Client: The target is a BAH domain-containing protein from Stentor coeruleus: MSISMIRKKIEYKKVIINSETYRVGDSVKINERKDDCLYAEILSFWQDGLKPDAYAKVRWYFKPSEIFEEIPDFISAAELMTSNVEQNITVQSIYDRVTVLNLSDYHENDLVDDNIMFSRSLYDPRLKVLRPPLSQWKRVCVCESILNPDEVYVGCDGCFGFFHPECVIAPDDKEYICDKCSKAQKN

The starting antibody Fv, numbered sequentially along each chain, is: VH: QVQLQQSGPELVRPGVSVKISCKGSGYTFTDSLMHWVKQSHAKSLEWIGVFTVKKGNANYNQKFKGRATMTVDKSSSTAYMELARLTSEDSAIYYCARNDILTADDRILEYWGQGTSVTVSS VL: DIVLTQSPASLAVSLGQRATISCRASESLDYRLVDQLNWFQQKPGQPPKLLISAADVRRSGVPARFIGSGSGTDFSLNIHPVEEDDTAMYFCQQNLKLPRTFGGGTKLEIK

Computed backbone of the complex, before any changes:
Amino acid sequence: MSISMIRKKIEYKKVIINSETYRVGDSVKINERKDDCLYAEILSFWQDGLKPDAYAKVRWYFKPSEIFEEIPDFISAAELMTSNVEQNITVQSIYDRVTVLNLSDYHENDLVDDNIMFSRSLYDPRLKVLRPPLSQWKRVCVCESILNPDEVYVGCDGCFGFFHPECVIAPDDKEYICDKCSKAQKN
Amino acid sequence: QVQLQQSGPELVRPGVSVKISCKGSGYTFTDSLMHWVKQSHAKSLEWIGVFTVKKGNANYNQKFKGRATMTVDKSSSTAYMELARLTSEDSAIYYCARNDILTADDRILEYWGQGTSVTVSS
Amino acid sequence: DIVLTQSPASLAVSLGQRATISCRASESLDYRLVDQLNWFQQKPGQPPKLLISAADVRRSGVPARFIGSGSGTDFSLNIHPVEEDDTAMYFCQQNLKLPRTFGGGTKLEIK
């Protein structure tokens, strides 16, 4: 008669990998292929109590290259989509941290760092949709193009809207007031 | 309502070209991807390629690259597919199909034209 | 290219019974826990119509009697109960890699 072993799932709030500490809530780079990087948020760490390997439950980010056959011009080089896809991976697949901001924080801080990314939409890979959809993404300038934080904009001191330098005439060394704000002052 | 209206049947001799049109209505033409698909009389379906209307970029199935040319006329909301150096194996029904470029899922073919029959006489 | 093999090539089913169509892929269609497989219906004289995406997600307006299932390399479309209007060709199509490829098709007839 064999005695059944009771196996216990042990959860952790942090792990140490190659002298680096990773915590639940961190966004990380995942090395699943030699010449490609995936991105995920850590939801939990756990271990089967009888096995040496530790696991991370993650929620995947998606790159624009995984969603679009041809990436639209308004998509930033630092852009990720959040998702509702959760998966367990071995902790040894984690090799770096990344910061994933929202759009406004990323744009306002004018950050240029390979390890700082942002997201403005969730991708549902089963339905193959974005939430919010592209039609609801914030548009700027007189040309009403979707905001791309990789582009250079002139700010209106009246409404704090963003305008392409080639779409408006902005004075050097002076505050810029857009046409809409100029007309509102007259009324 | 999205509608794709294709040009009528073609009967051609081997070695010539055929140019098929696909006129779109009920949507913003420049916000779409236009796909082309071949259906042989054996009922098999082959993807020819996709054209990004706004940018004018094309991605071809290697099997058709160099023989198929996809173009658009934005002013008439019409896409074209020209197939050169026709043989009897090119006798088929050719479809246009589209996705909205503003959706995240431009890989799903959700709207189709009625098809254009091309017959290459032997 | 990814090869999709459908079976059977032809199938005759009585009204109200179950029709089962199989599709096997030459490689896994899984991408991060979502299977990149679509099902199309093509009625005589009509273009294909998308029924199911992501192996099991019915598109808007598609009746509940159409059920997609399977994962990885093996997929099926079940139609239950079969109705007269279901007479058509059915194709699976992979959406994982370029070029997009289709199965050879299955003809469903109501006997």

Consultant: All structures here are predicted, and every verdict on binding is computed from their interfaces rather than measured.

Client: What does VL R32Y do, in CDR-L1?

Consultant: Predicted binding is far weaker. VL Arg32 lies against target Trp60 and Phe62, hydrogen-bonds to the Tyr61 backbone and forms a salt bridge with Glu66. The mutant has no reliable pose, perhaps because a rigid, neutral ring cannot replace a flexible chain with a positive tip.

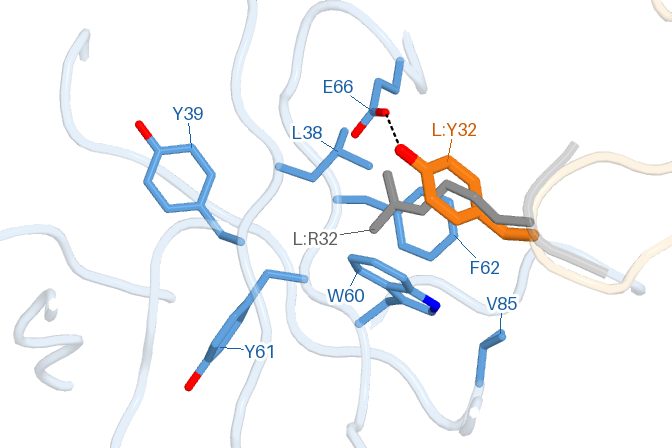
VL R32Y near target Trp60, Tyr61, Phe62 and Glu66, with the old side chain gray, the new one orange and target residues blue. Throughout, dashed lines are the polar contacts of just the one model drawn; the text counts only contacts that most of the models share.

Client: What about VH T52Y, in CDR-H2?

Consultant: It ties with the starting design in silico. VH Thr52 touches target Glu70, and tyrosine also reaches Glu69 with a hydrogen bond. Elsewhere, VH Thr103 meets target Lys128 while VH Leu102 leaves target Leu134, so gains and losses may cancel.

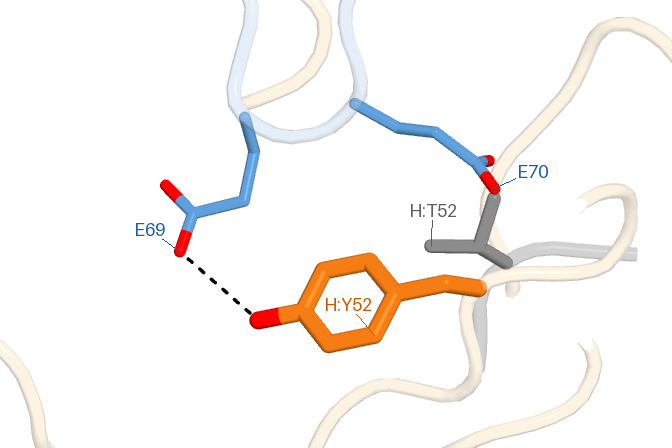
VH T52Y beside target Glu69 and Glu70, with the old binder laid onto the new pose.

Client: Suppose we combine VH L102Y in CDR-H3, VL R32K, and VL L98K in CDR-L3?

Consultant: This mutant outperforms the start by a wide margin in silico and becomes the incumbent. VH Tyr102 keeps leucine's contact with target Leu134 and adds Phe74. VL Lys32 preserves arginine's interactions. VL Lys98 forms a salt bridge with target Glu69, which leucine only rested against, and VH Asp106 no longer sits close to that like charge. Better charge matching and aromatic packing are plausible reasons, but no substitution can be credited alone.

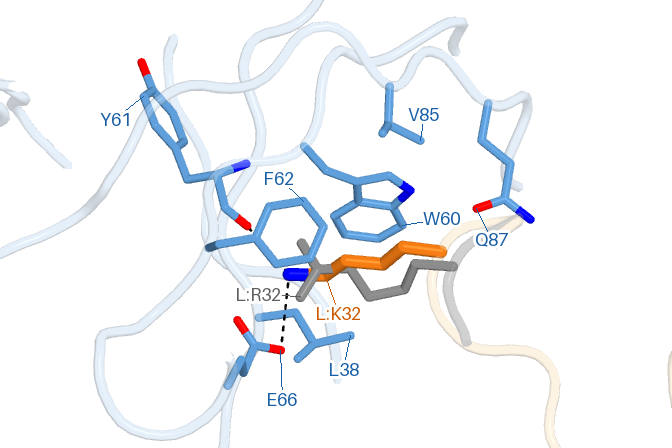
VL R32K among target Trp60, Tyr61, Phe62 and Glu66.

Client: And VL V34W, in CDR-L1?

Consultant: Predicted binding becomes much weaker. VL Val34 nestles against target Pro125 and Arg126, whereas the tryptophan mutant finds no dependable placement. The large ring probably does not fit.

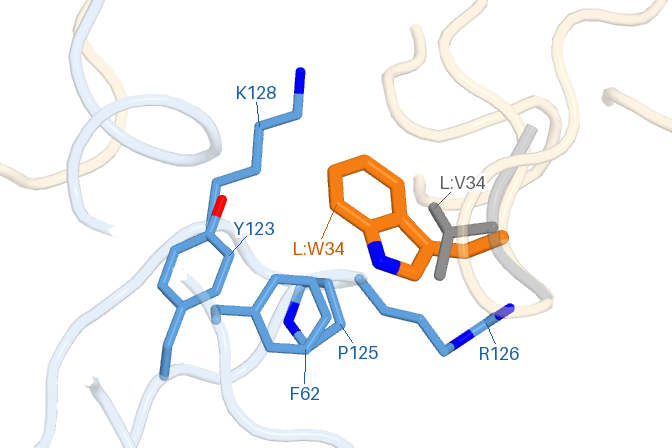
VL V34W near target Pro125, Arg126 and Lys128.

Client: How does VH D106N fare, in CDR-H3?

Consultant: Predicted binding is stronger, making this the new incumbent. VH Asp106 had no consistent target contact by now. Asparagine touches target Phe68 and hydrogen-bonds to the Glu69 backbone. Removing a negative charge likely lets the loop settle beside this acidic stretch. VH Ala104 also gains target Phe68, VH Asp105 packs against target Tyr123, and VH Lys55 pairs with target Asp73.

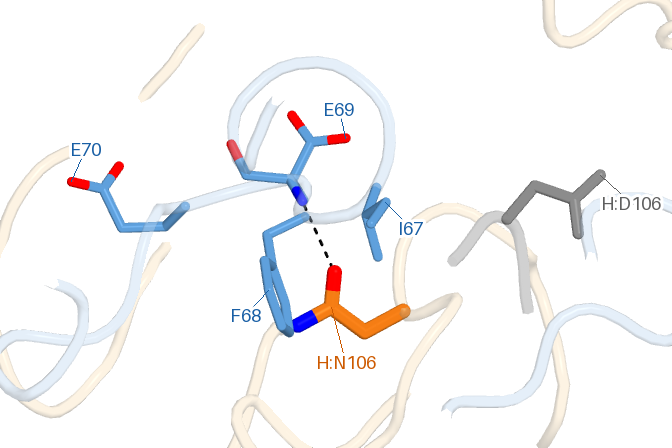
VH D106N beside target Phe68 and Glu69, with the old binder laid onto the new pose.

Client: What of VH V50Y in CDR-H2, with VH D105I and VL K32N?

Consultant: The mutant badly underperforms the incumbent in silico, and its pose is uncertain. In the incumbent, VH Val50 touches target Glu69. VH Asp105 hydrogen-bonds to target Tyr123 and holds Lys128 through both backbone and charge, while VL Lys32 pairs with target Glu66. Removing those charges could be costly, as could the bulkier tyrosine, but their effects cannot be separated.

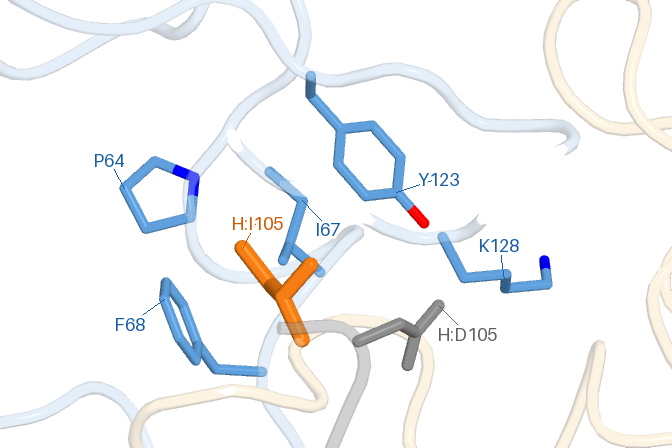
VH D105I near target Tyr123 and Lys128, with the mutant laid onto the earlier design's pose.

Client: How about VH T52S, Y102V and R107F together?

Consultant: They give weaker predicted binding. VH Ser52 hydrogen-bonds to target Glu70, but VH Val102 loses Phe74 and only grazes Leu134. VH Arg107 had bonded to the backbones of target Glu66 and Ile67 and lain along Ile67 to Glu69. Phenylalanine cannot donate those bonds and merely brushes Glu69. VH Asp105 also loses its hydrogen bonds, suggesting that the combination loosens CDR-H3.

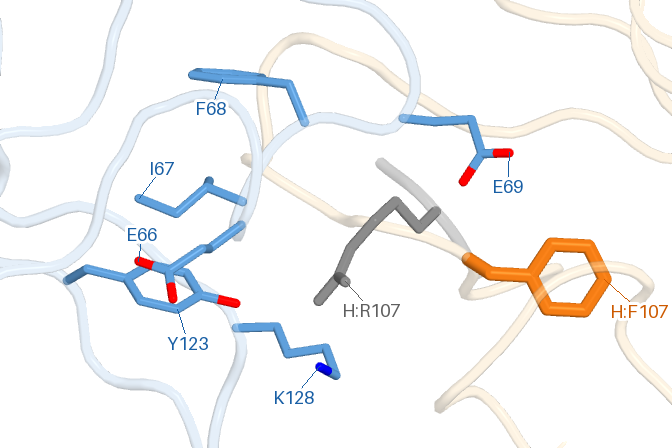
VH R107F near target Glu66, Ile67, Phe68 and Glu69.

Client: What happens with VL Y31T, in CDR-L1?

Consultant: Predicted binding is much weaker. VL Tyr31 rests against target Glu66 and hydrogen-bonds to it. Threonine also has a hydroxyl, but seems too short to reach and makes no lasting contact. CDR-H3 picks up some packing elsewhere, though VH Arg107 loses its bond to the target Ile67 backbone.

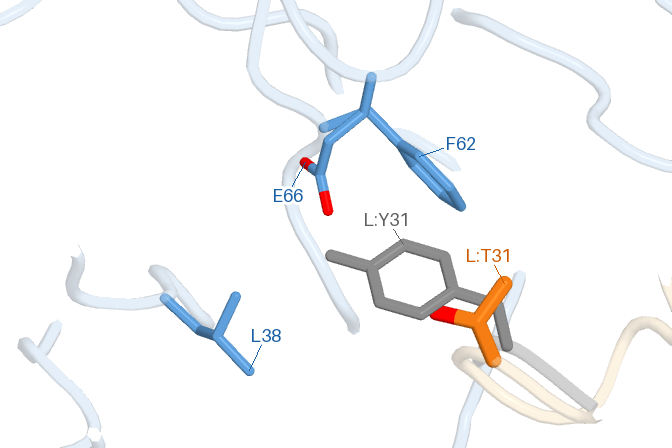
VL Y31T near target Leu38, Phe62 and Glu66.

Client: And VH N57I and A104G, with VL A54P in CDR-L2?

Consultant: Predicted binding is essentially unchanged, so the incumbent stays. VH Ile57 gives up asparagine's hydrogen bond to target Glu70. VH Gly104 trades packing against target Phe68 and Leu130 for a backbone bond with Leu130. VL Pro54 keeps target Arg126 and adds Lys128, while VL Gln36 loses its bond to that lysine. These exchanges may balance out.

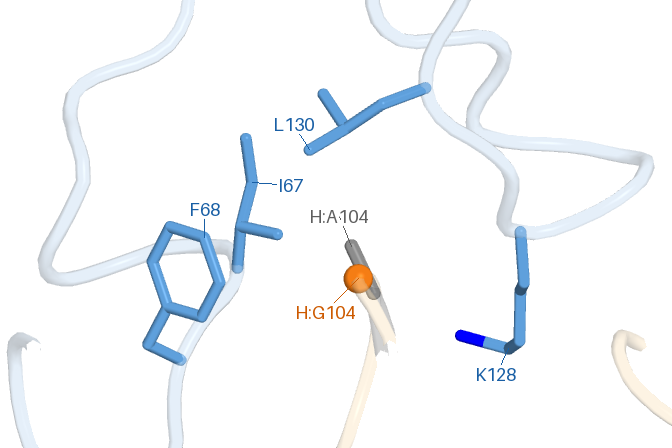
VH A104G near target Phe68 and Leu130.

Client: What about VH N57K with VL Y31M and V34I?

Consultant: In silico, this falls far below the incumbent. VH Lys57 loses the bond to target Glu70 and forms no steady salt bridge instead. VL Met31 touches target Glu66 without tyrosine's hydrogen bond, and VL Ile34 keeps valine's contacts. Given the threonine result, I suspect position 31, although this mutant does not isolate it.

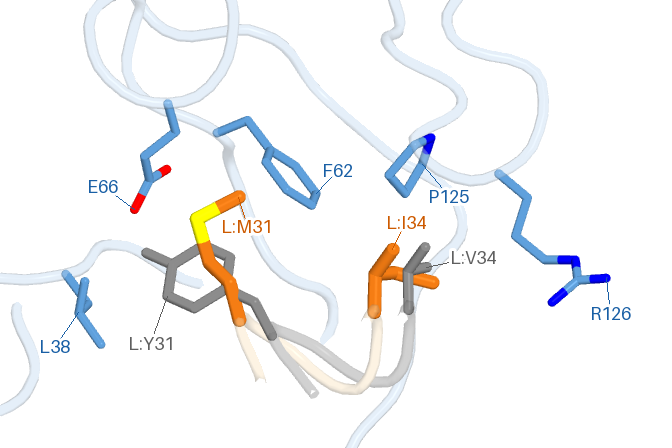
VL Y31M and V34I near target Glu66, Pro125 and Arg126.

Client: Does VL L33I, in CDR-L1, change anything?

Consultant: It performs about the same in silico and is not kept. Both side chains contact target Val85 and Gln87, so this spot appears to accept either shape.

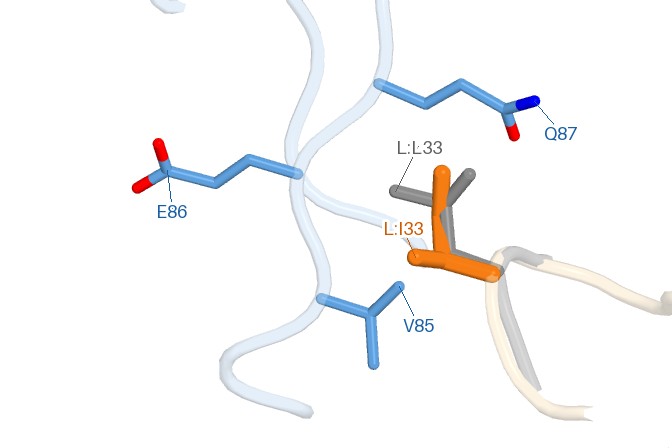
VL L33I beside target Val85, Glu86 and Gln87.

Client: What does VH D105E do?

Consultant: It underperforms the incumbent in silico. Glutamate still touches target Lys128, but loses aspartate's salt bridge and backbone bond there, along with the hydrogen bond to Tyr123. The charge is unchanged, so the extra length probably spoils the geometry.

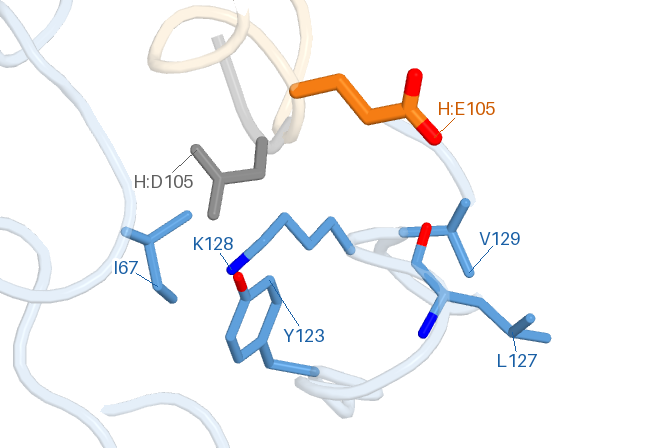
VH D105E near target Tyr123 and Lys128.

Client: And VH T103V, in CDR-H3?

Consultant: Stronger predicted binding makes this the incumbent. Threonine and valine both only skim target Phe68 and Leu134. VH Arg107 gains packing against target Glu66, while VH Lys55 loses its salt bridge to target Asp73. The contacts do not clearly explain the gain; replacing a hydroxyl with a methyl may subtly alter the loop.

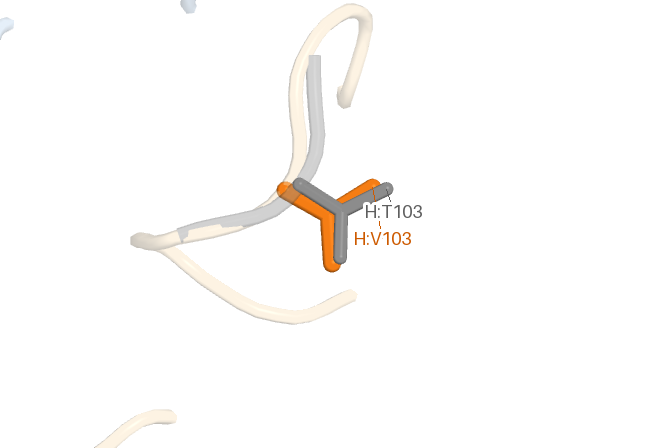
VH T103V, with no target residue close enough to be drawn.

Client: How does VH D105N compare?

Consultant: Predicted binding is weaker. Aspartate contacts target Ile67 and hydrogen-bonds to Tyr123 and the Lys128 backbone, whereas asparagine keeps only packing against Lys128. VH Arg107 also loses its bond to the target Glu66 backbone. Together with the glutamate result, this suggests that both length and charge matter.

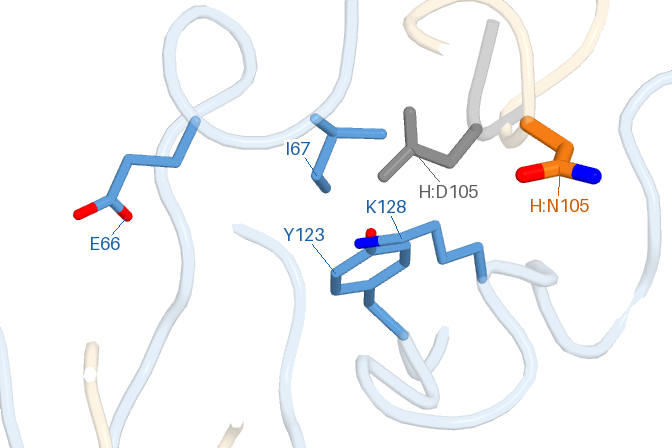
VH D105N near target Ile67, Tyr123 and Lys128.

Client: Which design comes out best overall?

Consultant: The one carrying VH L102Y, T103V and D106N with VL R32K and L98K. Its modelled interface is confident, and its predicted binding is far stronger than the start's.

Its sequence is: VH: QVQLQQSGPELVRPGVSVKISCKGSGYTFTDSLMHWVKQSHAKSLEWIGVFTVKKGNANYNQKFKGRATMTVDKSSSTAYMELARLTSEDSAIYYCARNDIYVADNRILEYWGQGTSVTVSS VL: DIVLTQSPASLAVSLGQRATISCRASESLDYKLVDQLNWFQQKPGQPPKLLISAADVRRSGVPARFIGSGSGTDFSLNIHPVEEDDTAMYFCQQNLKKPRTFGGGTKLEIK

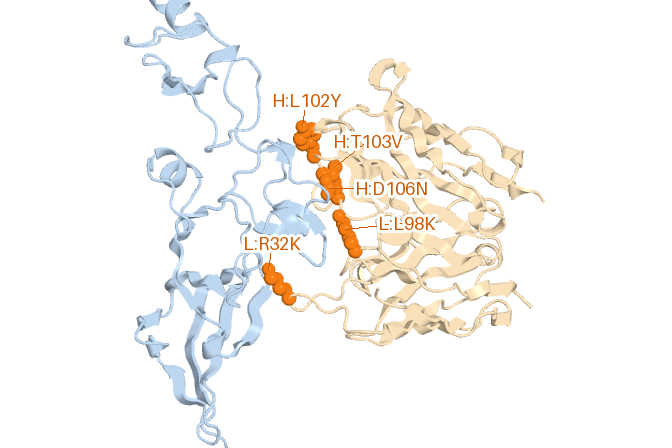
The final complex, with the target pale blue, the binder pale orange and side chains that differ from the start as orange spheres.

Client: So what does this target want from a binder?

Consultant: The predictions favor positive and hydrogen-bonding side chains along the target's acidic stretch from Glu66 to Glu70. That means tyrosine at VL 31 and lysine or arginine at VL 32 for Glu66, VL Lys98 and Arg100 for Glu69, and VH Arg107 and neutral Asn106 along the backbone. The target's basic side suits VH Asp105 beside Tyr123 and Lys128, and VL Asp56 at Arg126. VH Tyr102 covers target Pro72 and Phe74, with valine preferred at VH 103, though support for Tyr102, Arg107 and Lys98 comes from combined substitutions.

VH 52 and VL 33 tolerate the changes tried. The predictions argue against tyrosine at VL 32, tryptophan's bulk at VL 34, losing the tyrosine at VL 31, a negative charge at VH 106, and even close substitutes for VH Asp105.